A nanobody against a probable 6-phosphogluconolactonase

The target is a probable 6-phosphogluconolactonase from flowering plants (Mesangiospermae): MFVYVFFELRVPILPNQIYAINDTLPPEGAADDYEARLKQLVWDHVIKVVPTSGLPRFDLMLLGMGPDGHVASLFPGHPLLKETQKWVTHITDSPKPPPERITFTFPVINASAYVAMVVTGPDKAGAVHKALSGGENTGYTDRLPVEMVELEQGEFTWFTDKAAVSMLNEKDTSL

The starting nanobody, numbered sequentially rather than by an antibody scheme, is: QVQLQESGGGLVQAGGSLRLSCAASGNISDLLLMGWYRQAPGKEREFVAAILLPGVTFYADSVKGRFTISRDNAKNTVYLQMNSLKPEDTAVYYCASILGGYWGQGTQVTVSS

Predicted structure:
Amino acid sequence: MFVYVFFELRVPILPNQIYAINDTLPPEGAADDYEARLKQLVWDHVIKVVPTSGLPRFDLMLLGMGPDGHVASLFPGHPLLKETQKWVTHITDSPKPPPERITFTFPVINASAYVAMVVTGPDKAGAVHKALSGGENTGYTDRLPVEMVELEQGEFTWFTDKAAVSMLNEKDTSL
Amino acid sequence: QVQLQESGGGLVQAGGSLRLSCAASGNISDLLLMGWYRQAPGKEREFVAAILLPGVTFYADSVKGRFTISRDNAKNTVYLQMNSLKPEDTAVYYCASILGGYWGQGTQVTVSS
Repeated sequence: MFVYVFFELRVPILPNQIYAINDTLPPEGAADDYEARLKQLVWDHVIKVVPTSGLPRFDLMLLGMGPDGHVASLFPGHPLLKETQKWVTHITDSPKPPPERITFTFPVINASAYVAMVVTGPDKAGAVHKALSGGENTGYTDRLPVEMVELEQGEFTWFTDKAAVSMLNEKDTSL
Repeated sequence: QVQLQESGGGLVQAGGSLRLSCAASGNISDLLLMGWYRQAPGKEREFVAAILLPGVTFYADSVKGRFTISRDNAKNTVYLQMNSLKPEDTAVYYCASILGGYWGQGTQVTVSS
């Protein structure tokens, strides 16, 4: 069974396997509802789990990245970067509109079998440079949320255009 | 707007092989994750295979080891090589732009016993 999740991409989902956010609920209630639905899918064996932690394990997670290096709704400097207990949580002070969102947490993201990081455009070049070059002389002082995507047991791949990688070493033609 | 055109379906005896092709056009984000689904008579459409990159592929358990998905980005074409075909593989096979939510018209595959 192929189970995938995506964020910050302008894409439709396949009709009969869509598990959408209940946007009639306030943020905390929507996050709790979504987590409960994921737990039901795990119970129904639709979603596999990591045996040691019981975390849901998606076959593929598709992520976008903001110019600030945020992924999902996990923003630089936000306390949610340290969330370890919830699978899905909420934010009410998102620095980008809308201010109220729900998000997967890093434990769930990092439990994925495969993460595809899809990043395009020149406004992403600074964050891409920091994430790929190890951070030296990038103009960023703290670790970006995209750098905290560290799969426990899985594959991580960047999908970029030339503009998004424009700040990498131009002598390296292997890019 | 995504357009998808399948070809290569047909009648084949059990144990045989077929190669399906899907010519695709559209913007890059819609064509990023491409795949094949199938629908047998009286059944719901089910996942068969998906491809993100050469070597980055996903398969239903029922087809692992027998089917191989591939793509040629220069031609915007996705392929499904189907080997060791079984009668239960009989279905209409649909190319999919998975992220775009677009489907081809389908191509019939019939595996006789």

All structures and outcomes here are computed, not measured, and real binding may differ.

The first mutant, L52I in the nanobody's CDR2, scores below the starting sequence, which remains the baseline. The mutation keeps the side chain's size and moves its branch closer to the backbone. Neither sequence docks in a reliable orientation, so no contact can account for the drop.

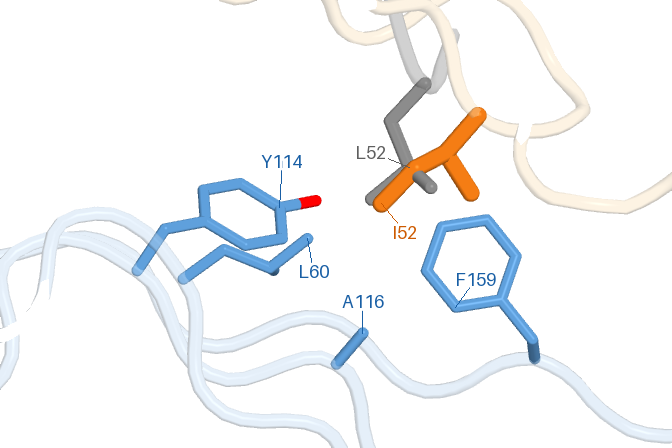
L52I beside target L60, Y114, A116 and F159, with the old side chain in gray, the new one in orange and target residues in blue. Throughout, dashed lines are the polar contacts of just the one model drawn; the discussion ignores those that don't recur across predictions.

A50S/F58Y is disfavored by the calculation. Each mutation adds a hydroxyl to a nonpolar CDR2 side chain, but with the complex still poorly defined, neither can be singled out.

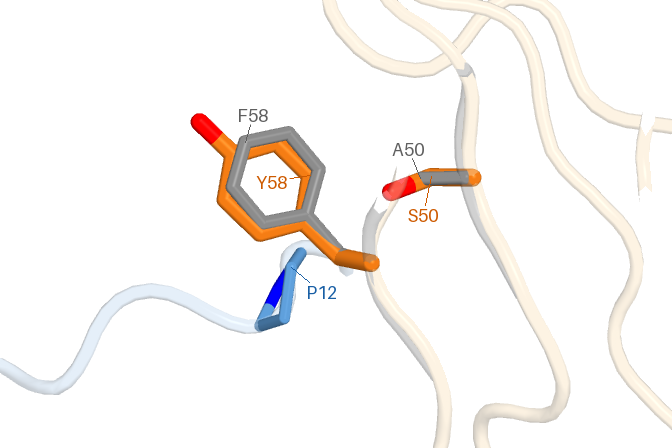
A50S/F58Y near target P12, with the old binder superposed on the new pose.

With F58D/L99Y, the modelled interaction gets weaker. An acid replaces a ring in CDR2 and a ring replaces a leucine in CDR3, and no dependable binding mode emerges to explain the loss.

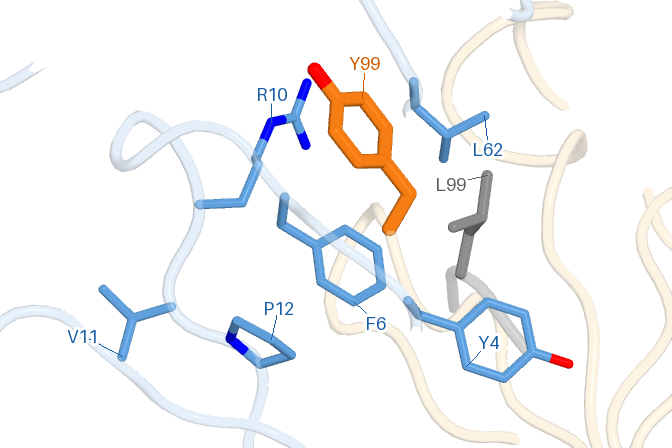
L99Y with target Y4, F6, R10, V11, P12 and L62.

A50I scores about level with the baseline and is not kept. The extra hydrocarbon in CDR2 leaves the nanobody's placement uncertain.

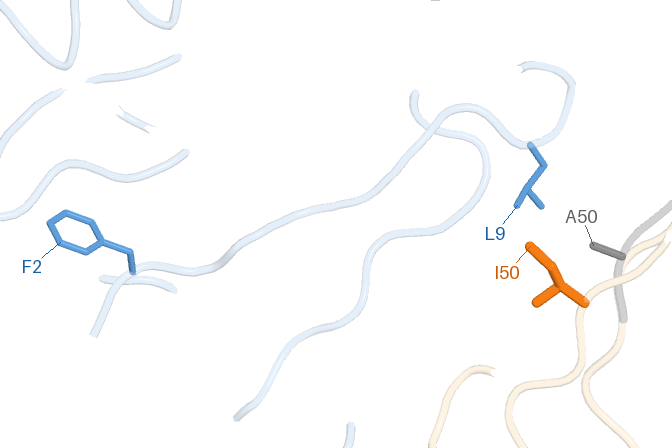
A50I with target F2 and L9.

S29D makes no appreciable difference to the prediction. It adds a negative charge to CDR1, for which no target partner can be assigned.

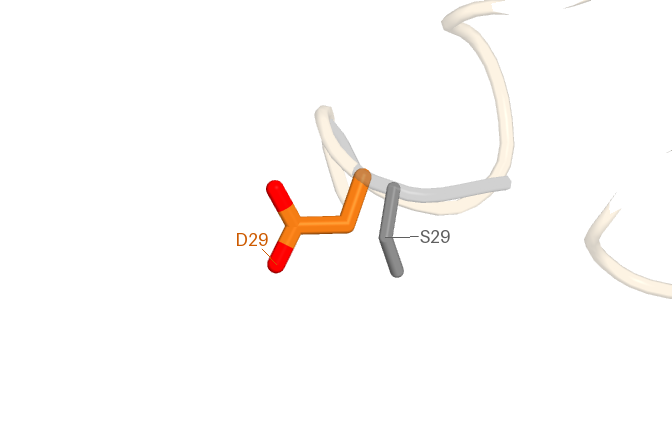
S29D, with no target residue close enough to be drawn.

The calculation is indifferent to L52M/L99I. Exchanging leucines in CDR2 and CDR3 for other hydrophobic residues of similar size does not settle the docking.

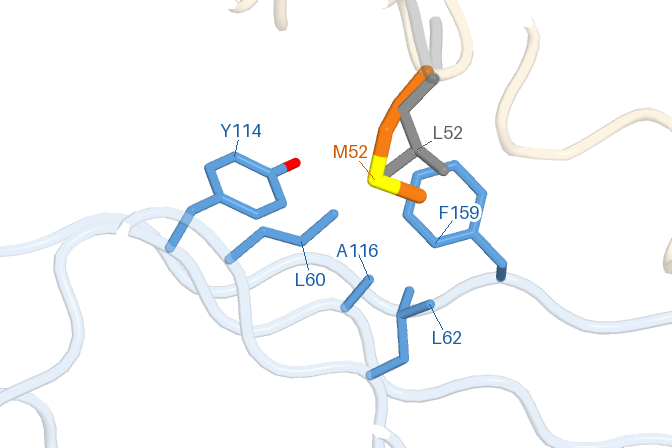
L52M with target L60, L62, Y114, A116 and F159.

V56L/L99I also scores about the same as the baseline. A longer aliphatic side chain in CDR2, paired with the same CDR3 isoleucine, yields no trustworthy contacts.

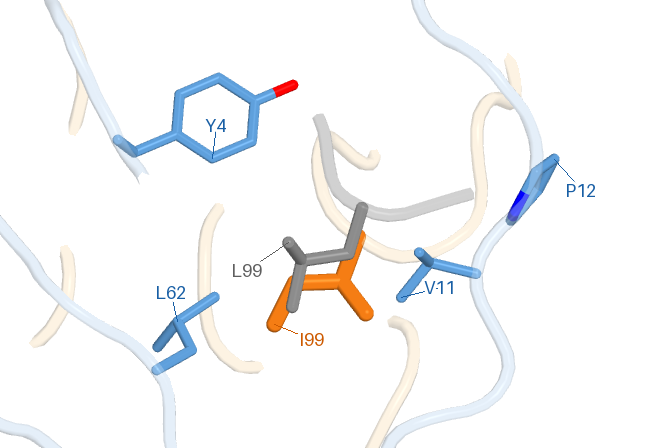
L99I with target Y4, V11, P12 and L62.

S29L/A50K falls below the baseline. It makes CDR1 more hydrophobic and puts a positive charge in CDR2. Burying a lysine can be costly, but the model is too uncertain to show whether that happens here.

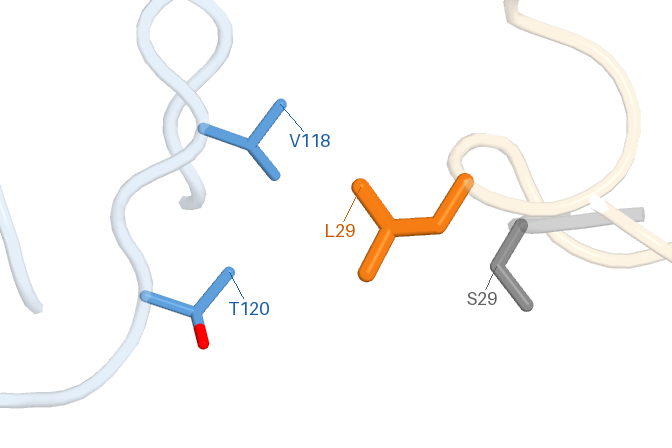
S29L with target V118 and T120.

For L52P/F58Y, the modelled interaction is weaker. Proline restricts the CDR2 backbone and tyrosine adds a polar tip to the ring, though the ill-defined complex does not reveal which matters.

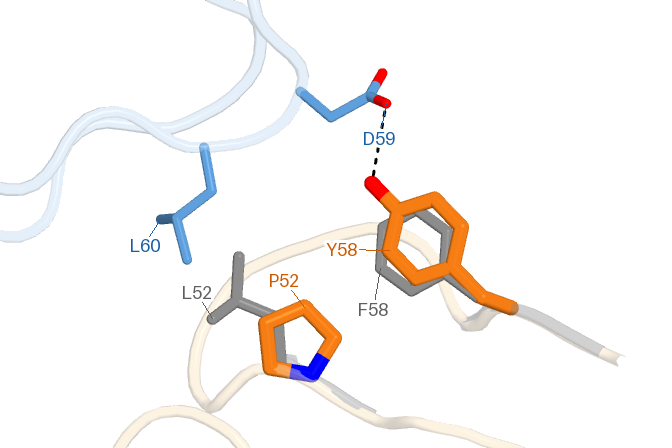
L52P/F58Y near target D59 and L60, with the old binder superposed on the new pose.

F58V/G100L is disfavored. It removes an aromatic ring from CDR2 and a flexible glycine from CDR3, again without interpretable contacts. The baseline is still the starting sequence.

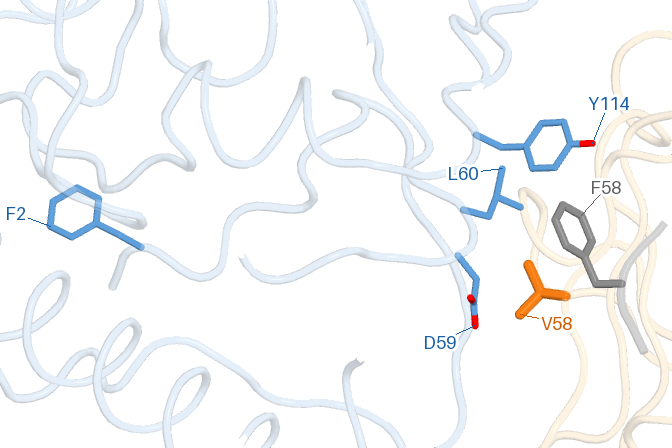
F58V with target F2, D59, L60 and Y114.

I98L, in CDR3, is strongly favored by the calculation and becomes the baseline. Where I98 had no assignable partners, the nanobody now docks in a defined way. Its L98 lies against target F2 and the helical Y4, and makes a backbone hydrogen bond to Y4. Leucine and isoleucine are isomers, so the gain probably comes from shape: moving the branch away from the backbone may let the side chain fit against the two rings while the main chain reaches its partner.

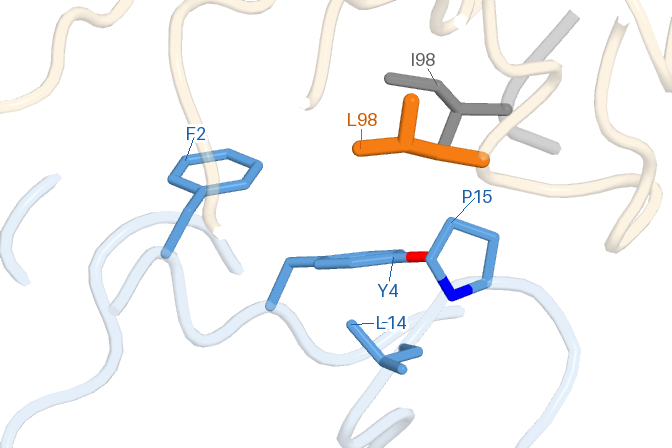
I98L with target F2, Y4, L14 and P15.

On this baseline, L99Y makes the modelled interaction much weaker. Nanobody L99 had rested against target F6 and L62. The tyrosine keeps F6 but trades the strand residue L62 for R10. Elsewhere, nanobody V56 gains contact with target F159, while framework W103 loses both its hydrogen bond and its packing with target N16. The larger ring seems to fit this arrangement poorly, disturbing contacts beyond its own. The mutation is not kept.

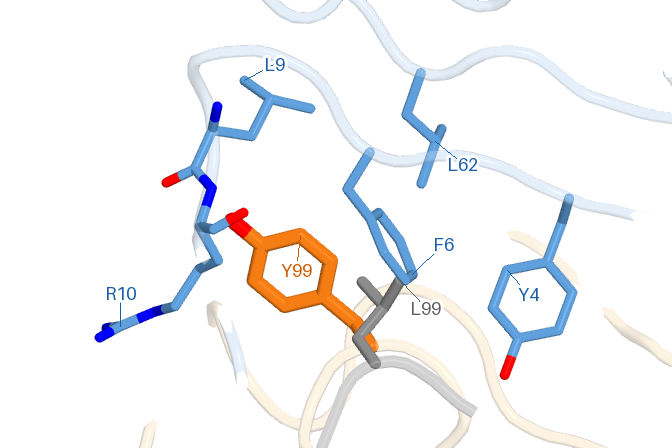
L99Y with target Y4, F6, L9, R10 and L62.

P54N/L99Y scores above the I98L baseline, and both mutations are carried forward. In CDR2, P54 had no consistent partner, whereas N54 hydrogen-bonds to target Y114 and lies against F159, both strand residues. At nanobody position 99, contacts with target F6 and L62 give way to contacts with F6, L9 and V118. The whole nanobody shifts: its L32 reaches target F159 and its L52 reaches Y114, while its L33 and L98 leave Y4 and its W103 loses the hydrogen bond to N16.

Since L99Y alone is strongly disfavored on the same baseline, P54N is what makes the difference between these two mutants. Asparagine offers a hydrogen-bonding amide and a freer backbone than proline, which plausibly anchors CDR2 in a position that accommodates the tyrosine. Whether P54N would help without L99Y is untested.

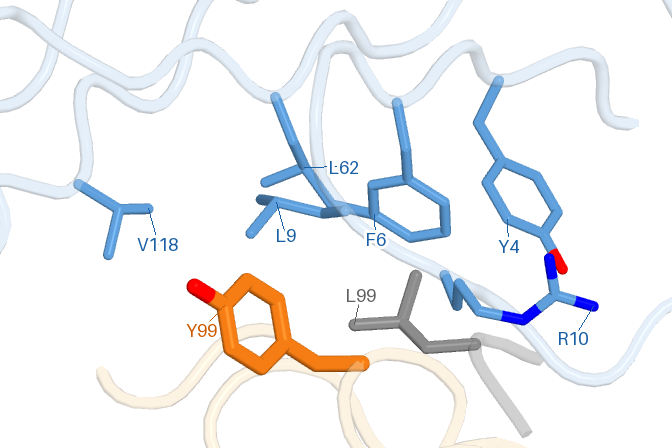
L99Y, in the P54N/L99Y mutant, with target Y4, F6, L9, R10, L62 and V118.

With S29L/A50M, the modelled interaction gets stronger, and this mutant becomes the baseline. Nanobody S29 had no lasting contact, and L29 only grazes target V118 and T120. Nanobody A50 had sat against target F2, while M50 just brushes L60. The pose moves again, so that framework E44 gains a hydrogen bond to target N16 and nanobody Y99 loses touch with L9. Such light contacts by the new side chains hardly explain the gain, which may owe more to the repositioning. Neither mutation can be credited separately, and the earlier S29L/A50K differs in baseline as well as at position 50.

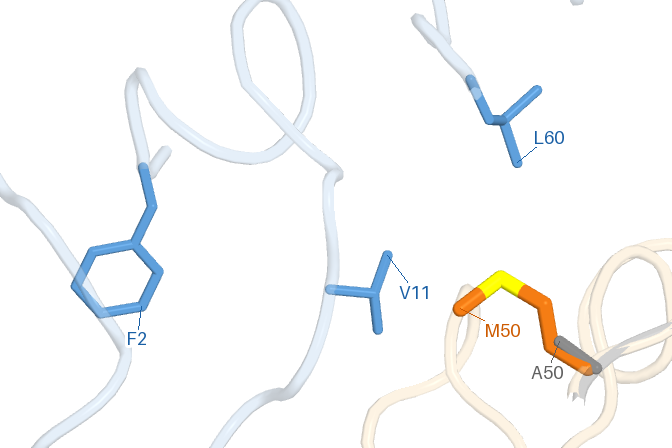
A50M with target F2, V11 and L60.

Y99D scores far below the baseline and is discarded. Nanobody Y99 had leaned on target V118, whereas the short aspartate makes only glancing contact with the loop residues V11 and P12. A new contact between framework Y37 and target L14 does not compensate. The likely cost is the loss of ring packing together with a charge placed among nonpolar groups that cannot replace its water.

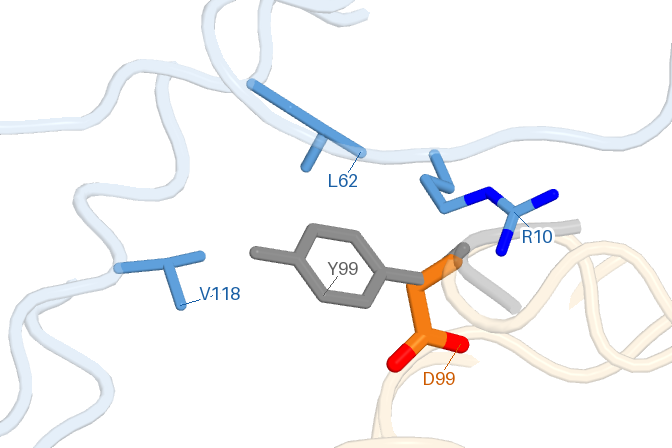
Y99D with target R10, L62 and V118.

The best design overall is S29L/A50M/P54N/I98L/L99Y, which scores far above the start and has a confidently predicted interface: QVQLQESGGGLVQAGGSLRLSCAASGNILDLLLMGWYRQAPGKEREFVAMILLNGVTFYADSVKGRFTISRDNAKNTVYLQMNSLKPEDTAVYYCASLYGGYWGQGTQVTVSS

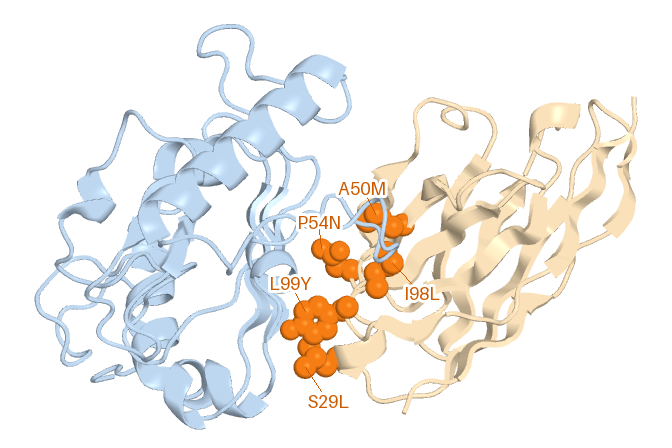
The whole final complex, with the target in pale blue, the binder in pale orange and the side chains that differ from the start as orange spheres.

The predictions favor a binder that covers the target's strand residues Y114, V118 and F159, and the loop residue L60, with aliphatic and aromatic side chains. Nanobody L32, L52 and L53 gather on F159, with L32 also reaching V118. Nanobody L52, V56 and F58 cover Y114, and L33 and F58 meet L60. Within this patch, a small neutral hydrogen-bonding residue at position 54 suits target Y114, as the asparagine shows.

The target loop from V11 to N16 takes mostly nonpolar partners too: nanobody L98 on V11, and framework Y37 on P12, W103 on I13 and R45 against L14. Framework E44 supplies a hydrogen bond to target N16. Leucine is strongly preferred to isoleucine at position 98, although that preference was found in an earlier pose, against target F2 and Y4. Leucine at 29 and methionine at 50 are supported only as a pair.

Position 99 calls for a large, uncharged side chain against target V118, with tyrosine favored only in the company of N54. The calculation argues against aspartate there, and against introducing the tyrosine while proline remains at 54. Every mutant that replaces F58 is also disfavored, but each carries a second mutation and lacks a reliable pose, so the case for keeping that phenylalanine rests mainly on its final contacts with target L60 and Y114.